A binder for this site on a universal stress protein faces a mixed surface. Exposed methionine, valine, leucine and proline side chains offer nonpolar area to cover, but they lie among histidines and many acidic residues, spread over helices, strands and loops. The chemical problem is to shield the greasy patches from water without leaving their polar neighbours buried and unpaired.

Target sequence: MTILVGYNASKESEGALREAAVAARARQVPLHLLFFHVHAPGDSMQQVERELHQGEELQANLNAIGEQLRDSGIEVETELRHGLKTQVADTLLEIADDIDAQMIVLGWRPRSRVTEAVLGGIAREVLRKTHRPVLSVPLDPEHR

The starting design, a 63-residue minibinder that meets the target with two helices: MDEIEREFIAVLAGYYEKIGMLERRLRESPSPAVRKAFLRLKEWARGILRDFERYLARKARAA

Modelled complex:
């Protein structure tokens, strides 16, 4: 029984990570932290070298987050995946099935407080396809 | 062929070409930085290939 959280260092995903950590601690279950690093097609070696450098920084940051969570008493597995944006939702679903996730935690940014606010494409696809509980964490209003 | 398949093929082809270039550089002049880039890029390409295989399988089931 593990909680899966999608993380990409955005403000909304920071909120999701906080809520996932609270849930993992309260339920005394492991946290699986997925960072999906999205790549665009790069044709030059220079572009590839920039992407590799960015990936190294992301891995180091993810390792640091894992250490902080472990220091707070959470059993955590961190995972960095690389790929195309179109594969983010299916990757989350695949991992959720592999670890038999108790819950999937995702952040999102409300465009307005109107009921017509649209969830991001990744969160919508996950909600449509999964049989697992999903905790949807909206970004706090900027006045906080 | 749809746009997603075309994108996968283009990205994979580009990565494998660059893997070959880095492998040649390592044979000519070993470098820790080049070796690290080589191994990392192989890891990325394998992951993208797995995603491509998954995408094709899903598409086949939907057909």
């Amino acid at each position: 029984m593990t909680i899966l959280v999608g993380y990409n260092a955005s403000k909304e995903s920071e909120g999701a990570l906080r809520e996932a950590a609270v849930a993992a601690r309260a339920r005394q279950v492991p946290l699986h932290l997925l960072f999906f690093h999205v790549h665009a097609p790069g044709d030059s070696m220079q572009q590839v070298e920039r992407e590799l450098h960015q990936g190294e920084e992301l891995q180091a940051n993810l390792n640091a987050i894992g250490e902080q969570l472990r220091d707070s008493g959470i059993e955590v597995e961190t995972e960095l995946r690389h790929g195309l944006k179109t594969q983010v939702a299916d990757t989350l679903l695949e991992i959720a099935d592999d670890i038999d996730a108790q819950m999937i935690v995702l952040g999102w940014r409300p465009r307005s407080r109107v009921t017509e606010a649209v969830l991001g494409g990744i969160a919508r696809e996950v909600l449509r396809k999964t049989h697992r509980p999903v905790l949807s964490v909206p970004l706090d209003p900027e006045h906080r | 062929m749809d746009e997603i398949e075309r994108e996968f093929i283009a990205v994979l082809a580009g990565y494998y070409e660059k893997i070959g270039m880095l492998e040649r550089r390592l044979r000519e002049s070993p470098s820790p930085a080049v070796r690290k880039a080589f191994l990392r890029l192989k890891e990325w390409a394998r992951g993208i290939l797995r995603d491509f295989e998954r995408y094709l399988a899903r598409k086949a089931r939907a057909a």

All effects on binding described here, like the structures behind them, are computed rather than measured. Each trial modifies the best design so far and is compared with it.

## Trial 1: E7N, L22Q and Y55E

With E7N, L22Q and Y55E together, computed binding goes down sharply. In the starting binder, Glu7 and Leu22 of helix 1 rest on target Leu84 and Met45, respectively, while Tyr55 of helix 2 grazes target Gln87. The variant cannot be placed reliably on the target. Lost nonpolar surface is a plausible cause, but no single substitution can be blamed.

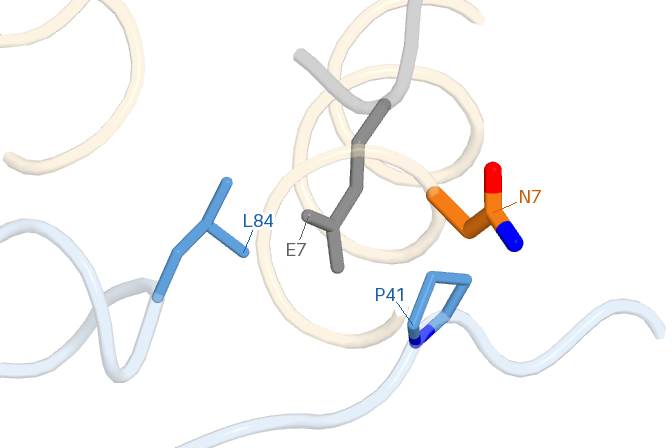
E7N near target Pro41 and Leu84, with the variant laid onto the earlier pose, the old side chain in gray, the new one in orange and target residues in blue. Only one of the repeated predictions is pictured each time, with dashes for its possible hydrogen bonds; the text counts only contacts that most of the models share.

## Trial 2: F8R

F8R is predicted to be very harmful. The binder's Phe8, on helix 1, lies against target Leu84 and Gln87, and with arginine there no convincing complex forms. This patch probably suits a flat, nonpolar ring better than a flexible chain whose charged tip is costly to remove from water.

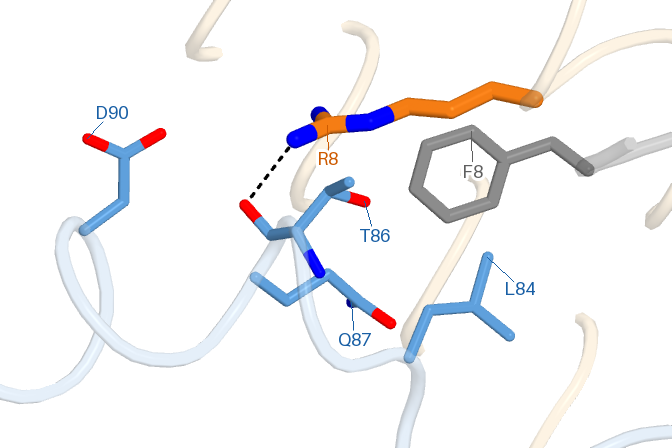
F8R beside target Leu84, Thr86, Gln87 and Asp90.

## Trial 3: K18F, M21R and K36R

Combining K18F, M21R and K36R makes the design far less likely to bind, by the model. Binder Lys18 hydrogen-bonds to the backbone of target Asp43 and lies along Asp43, Ser44, Met45 and Val48. Binder Met21 also covers target Met45, and binder Lys36 pairs with target Glu56. The variant's contacts are uncertain, though a phenylalanine side chain cannot supply the lysine's hydrogen bond.

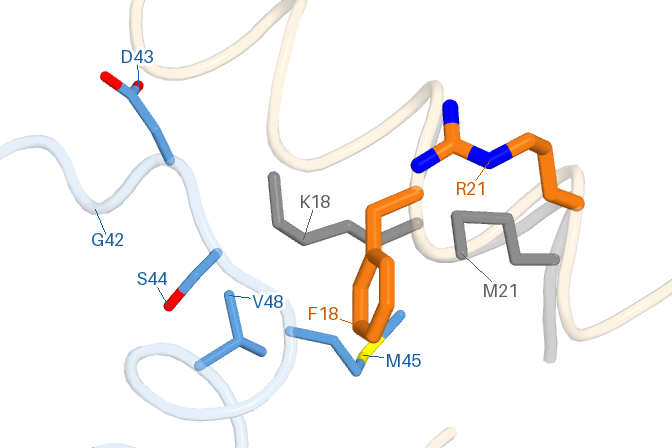
K18F and M21R, overlaid on the earlier pose, near target Asp43, Ser44, Met45 and Val48.

## Trial 4: R54L

Predicted affinity is much lower with R54L. From helix 2, the binder's Arg54 makes a hydrogen bond to target Thr91 and a salt bridge to Glu94. Leucine can make neither, which may explain why the variant finds no dependable position on the target.

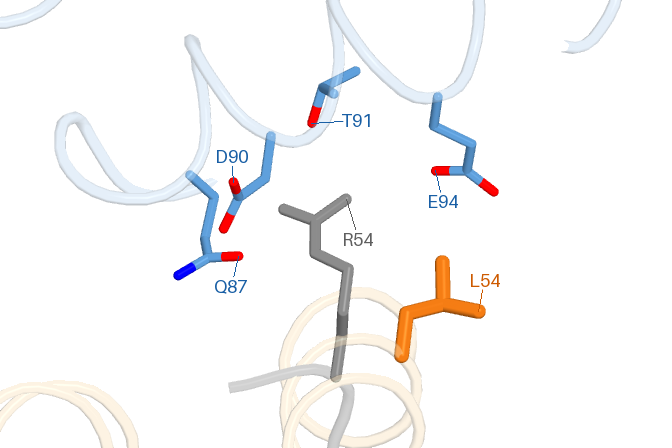
R54L with target Gln87, Asp90, Thr91 and Glu94.

## Trial 5: V11F

The modelled interface deteriorates severely with V11F. Binder Val11, on helix 1, nestles against target Pro41 and Leu84. Phenylalanine is also nonpolar, yet it yields no credible bound arrangement. The likely problem is size, since a ring needs much more room than valine does.

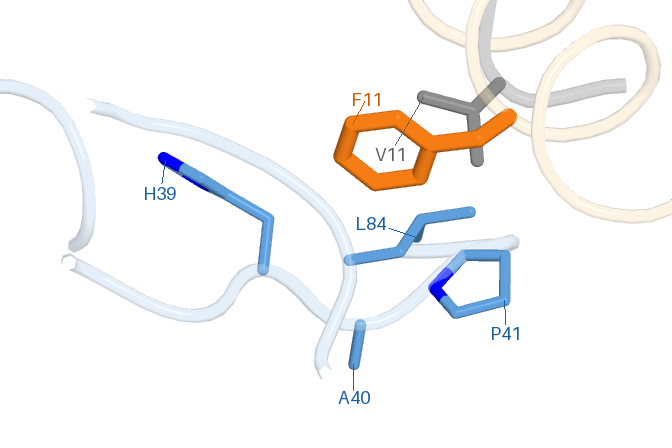
V11F among target His39, Ala40, Pro41 and Leu84.

## Trial 6: K18L, M21F and L22M

K18L, M21F and L22M send computed binding steeply down. All three original helix 1 residues touch target Met45, so nonpolar replacements might seem a natural match, but the variant does not dock with any certainty. Losing the bond from binder Lys18 to the target backbone may contribute, as may the altered shapes around Met45.

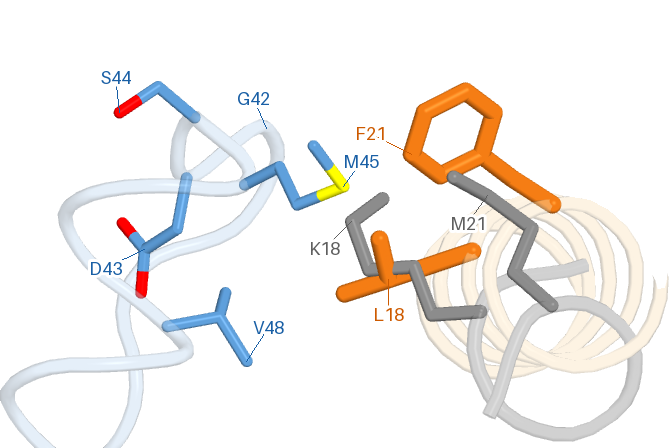
K18L and M21F near target Asp43, Ser44, Met45 and Val48.

## Trial 7: Y15M, L22M and I48P

As a set, Y15M, L22M and I48P are predicted to be highly harmful. Binder Tyr15 hydrogen-bonds to target Glu51, binder Leu22 covers target Met45, and binder Ile48 skims target His82 and Gly83. No trustworthy complex emerges afterward. Methionine lacks the tyrosine's hydroxyl, and proline may distort helix 2 because it has no backbone NH to donate.

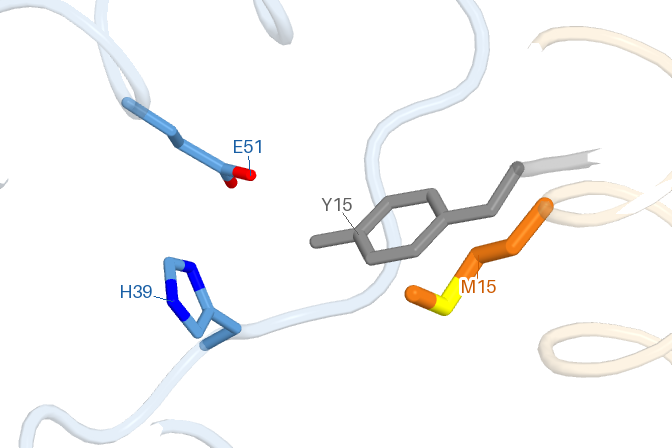
Y15M, superimposed on the earlier pose, with target His39 and Glu51.

## Trial 8: L41H

L41H leaves the design much less likely to bind, by the model. The binder's Leu41, on helix 2, makes a hydrophobic contact with target Val48. With histidine the binding geometry becomes uncertain, presumably because a polar ring is a poor partner for valine's methyl groups.

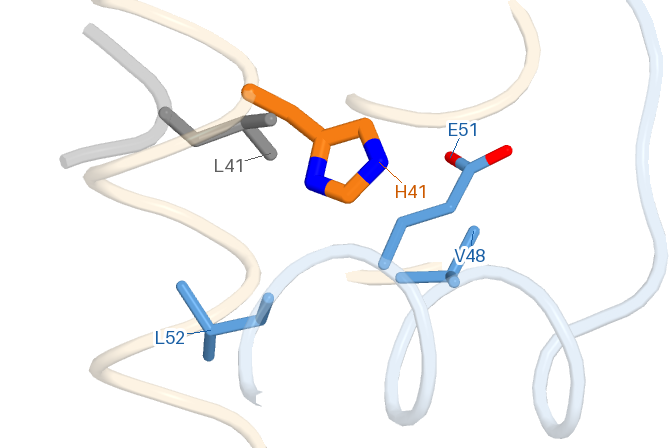
L41H beside target Val48, Glu51 and Leu52.

## Trial 9: I48L

I48L is predicted to be harmless, with essentially no change in binding. Where the binder's isoleucine only brushes target His82 and Gly83, leucine settles against target Leu84, and binder Tyr15 gains contact with target His39. These added contacts bring no clear benefit, so the starting design remains the best design so far.

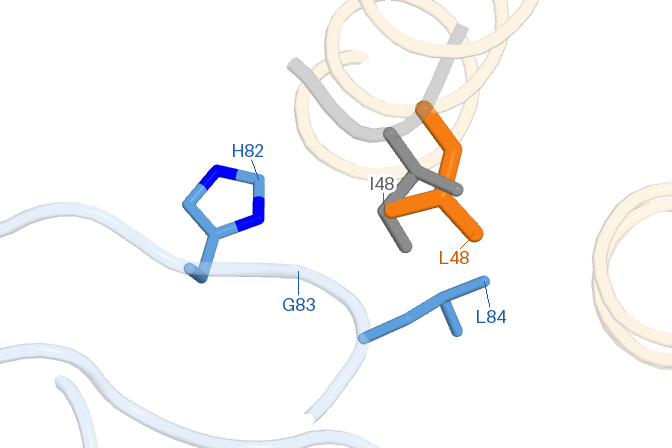
I48L with target His82, Gly83 and Leu84.

## Trial 10: L22F, I48L and R54Q

With L22F, I48L and R54Q, predicted affinity is far lower, and the new contacts cannot be assigned. Because I48L is tolerated alone, suspicion falls on the other two. Phenylalanine adds bulk where binder Leu22 meets target Met45, and glutamine at binder position 54, like leucine earlier, cannot form the salt bridge to target Glu94.

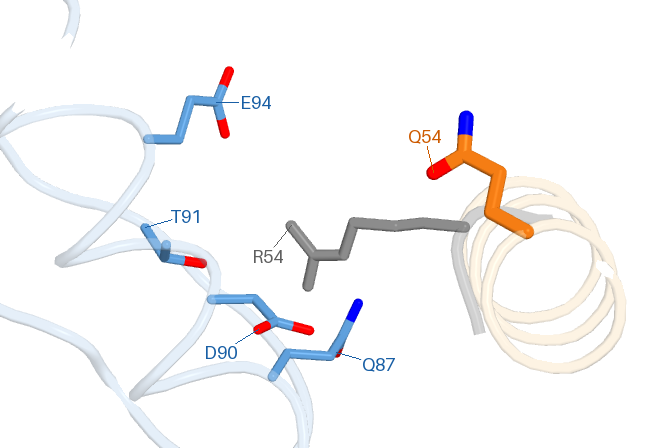
R54Q near target Gln87, Asp90, Thr91 and Glu94.

## Trial 11: M21F, R25F and D51V

After M21F, R25F and D51V, the modelled interface deteriorates greatly. Beforehand, binder Met21 touches target Met45, binder Arg25 just reaches target Glu49, and binder Asp51 leans on target Gln87. The variant has no well-defined placement. Hydrophobic side chains may be ill suited to the two polar partners, but the three effects cannot be separated.

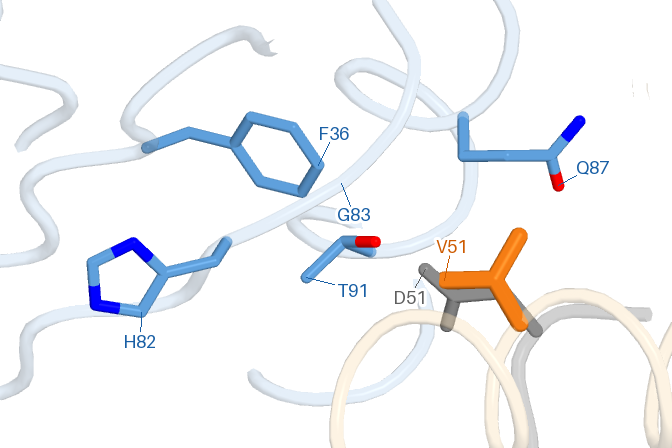
D51V, laid onto the earlier pose, near target His82, Gly83, Gln87 and Thr91.

## Trial 12: K36E, W44R and D51S

K36E, W44R and D51S, all on helix 2, send computed binding up by a large margin. Binder Trp44 lies against target His39, Glu51, Leu52 and His82 and hydrogen-bonds to His82. Its arginine replacement still touches His82 and forms a salt bridge with Glu51. Binder Glu36 gives up the lysine's salt bridge to target Glu56, and binder Ser51 only grazes target His82, Gly83 and Gln87, where aspartate presses on Gln87.

Elsewhere, binder Ala10, Val11 and Ile48 gain contacts with target Pro41, Ala40 and His39, respectively. Binder Leu22 and Arg40 lose theirs with target Met45 and Leu52, and binder Arg54 loses its salt bridge. This suggests that the binder reseats itself, perhaps helped by the new charge pair, although no substitution can be credited alone. All three are carried forward.

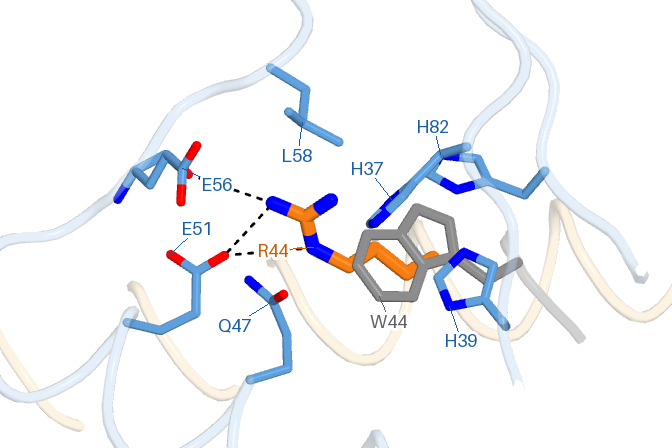
W44R with surrounding target residues, including His39, Glu51, Glu56 and His82.

## Trial 13: I4D, E7K and V11I

I4D, E7K and V11I give lower predicted affinity than the best design so far. Binder Ile4 hardly reaches the target, whereas Asp4 touches target Leu84 and hydrogen-bonds to Thr86 and Gln87. Binder Lys7 and Ile11 keep their predecessors' partners, and binder Tyr15 and Arg44 gain contacts, while Ala10 loses target Pro41. The contacts do not readily explain the decline, and the substitutions are dropped.

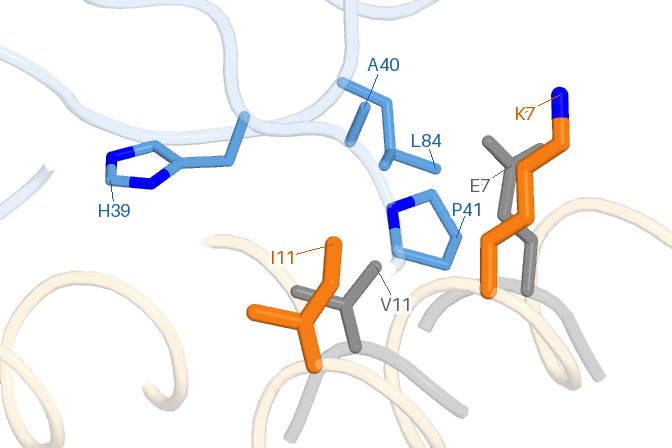
V11I and E7K beside target His39, Ala40, Pro41 and Leu84.

## Trial 14: K18F

On its own, K18F is predicted to be strongly harmful. In the best design so far, binder Lys18 stretches across target Ser44, Met45 and Val48, and with phenylalanine no reliable complex is found. A rigid ring probably cannot follow this surface as a long, flexible chain does.

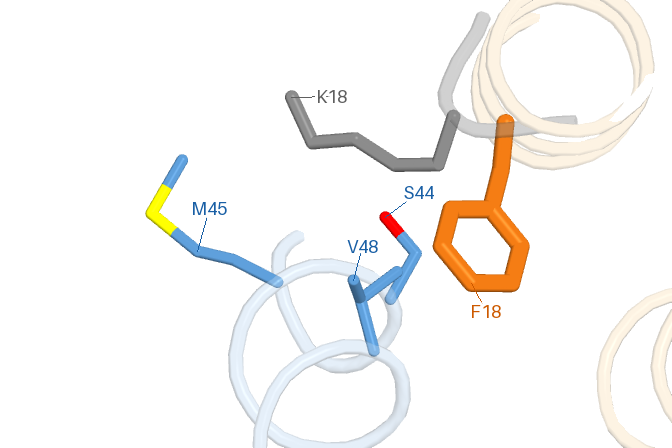
K18F, overlaid on the earlier pose, with target Ser44, Met45 and Val48.

## Trial 15: Y15M, R40Y and I48N

A design carrying Y15M, R40Y and I48N is far less likely to bind, by the model. At this stage binder Tyr15 hydrogen-bonds to target His39 and touches Ser44, binder Arg40 pairs with target Glu51, and binder Ile48 rests on His39. The variant's placement is unresolved. It gives up a hydroxyl, a positive charge and a hydrophobic side chain, any of which could matter.

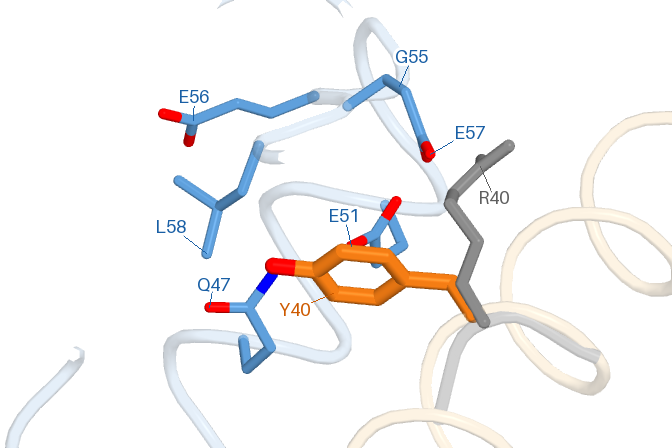
R40Y, superimposed on the earlier pose, near target Glu51, Gly55, Glu56 and Glu57.

## Trial 16: S51Q

Computed binding goes far down with S51Q. The binder's Ser51 makes only glancing contact with target His82, Gly83 and Gln87, yet glutamine leaves no convincing bound structure. Both are polar and neutral, so the longer side chain may simply not fit.

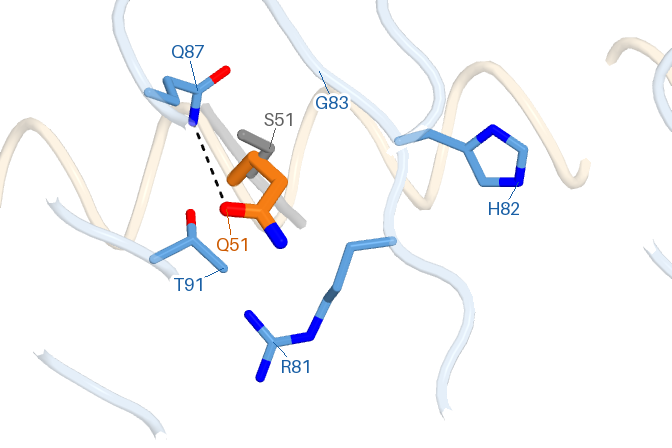
S51Q among target Arg81, His82, Gly83, Gln87 and Thr91.

## Trial 17: K18V

With K18V the modelled interface deteriorates drastically. Binder Lys18's contacts with target Ser44, Met45 and Val48 give way to an uncertain arrangement. Since a small hydrophobe fares poorly, as a large one does, lysine's reach, flexibility or charged tip seems to be what counts.

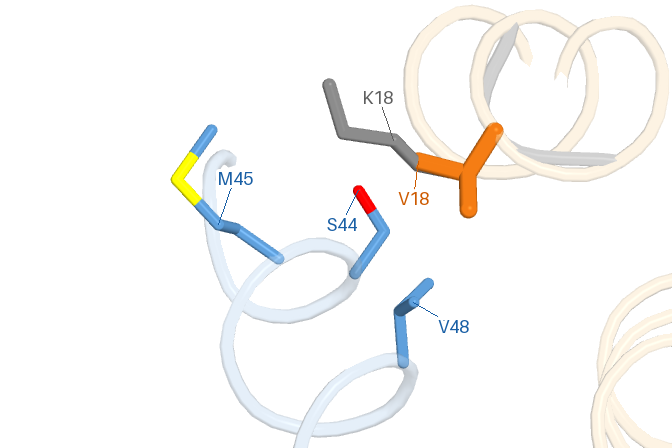
K18V, laid onto the earlier pose, beside target Ser44, Met45 and Val48.

## Trial 18: R61K

Predicted affinity is lower with R61K. Near the end of helix 2, binder Arg61 lightly touches target Glu94. Lysine keeps the charge but holds no steady contact, while binder Arg44 gains one with target His39. Arginine's longer reach may help, though so faint a contact is a thin explanation.

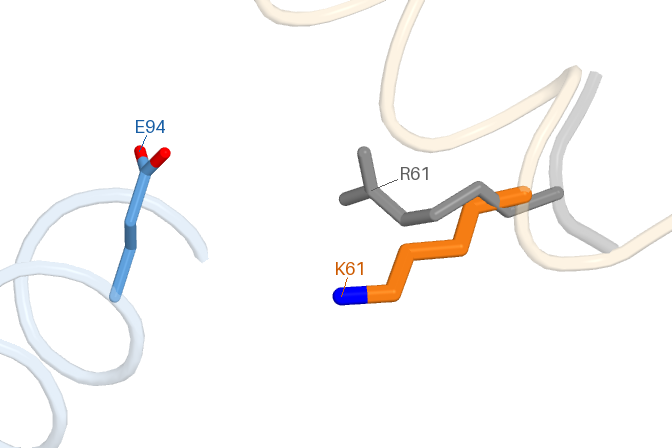
R61K and target Glu94.

## Trial 19: Y15K

Y15K is predicted to be helpful. Binder Tyr15, on helix 1, hydrogen-bonds to target His39 and touches Ser44. Lysine keeps the hydrogen bond, lies against His39 and adds a salt bridge to target Asp43. Nearby, binder Lys18 regains its bond to the Asp43 backbone, and binder Val11 and Met21 pick up target Leu84 and Met45, although binder Ala10 loses target Pro41. A side chain that both donates hydrogen bonds and complements the loop's negative charge plausibly explains the gain, and the substitution is kept.

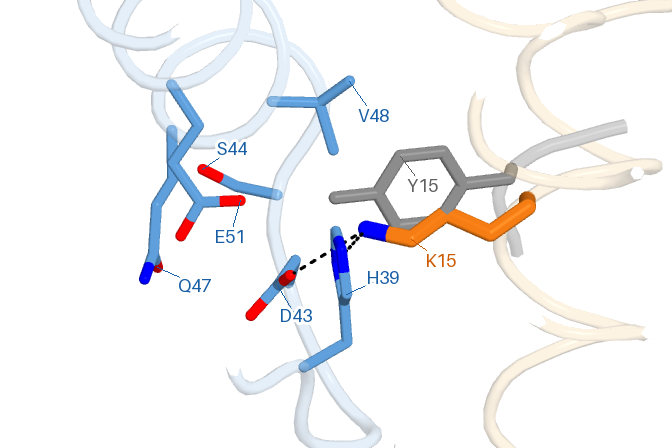
Y15K with target residues including His39, Asp43, Ser44 and Glu51.

## What this target wants from a binder

The best design overall carries Y15K, K36E, W44R and D51S. Its predicted affinity is far higher than that of the starting design, and its interface is modelled with confidence.

Final sequence: MDEIEREFIAVLAGKYEKIGMLERRLRESPSPAVREAFLRLKERARGILRSFERYLARKARAA

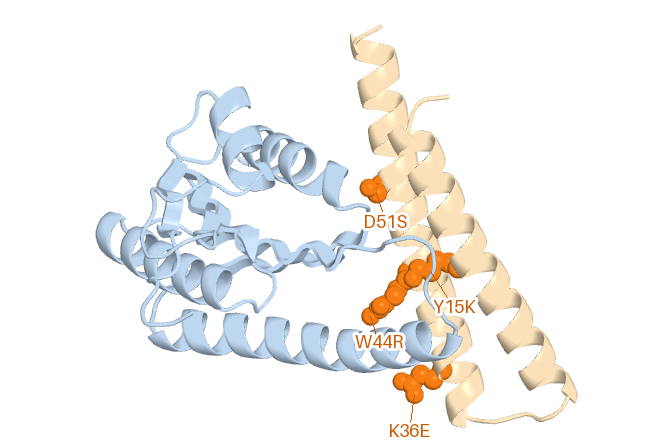
The whole final complex, with the target in pale blue, the binder in pale orange and the side chains from Y15K, K36E, W44R and D51S as orange spheres.

On binder helix 1, the predictions favor nonpolar side chains of matching size: Phe8 against target Leu84 and Gln87, and compact Val11 against target His39, Ala40, Pro41 and Leu84. Binder Met21 and Leu22 cover target Met45, though neither is varied alone. Positions 15 and 18 favor lysines, whose carbon chains lie on the target while their tips engage the loop at His39 and Asp43.

On helix 2, the predictions favor positive charges facing the target's acids. In the final model binder Arg40 pairs with target Glu56, binder Arg58 pairs with target Asp90 and Glu94, and binder Arg44 bonds to the backbone of target Glu51 while touching Leu52 and His82. Among them, aliphatic residues suit binder positions 41 and 48, and a small residue suits 51. Charge matching remains imperfect, since binder Glu36 sits near target Glu56 and binder Arg54 near target Arg81.

In the binder, the predictions disfavor arginine at 8, a bulky ring at 11, hydrophobic replacements at 18, histidine at 41 and glutamine at 51, along with trading Arg54 for leucine or Arg61 for lysine. Overall, they favor keeping the fitted nonpolar contacts and placing long, positively charged side chains beside them.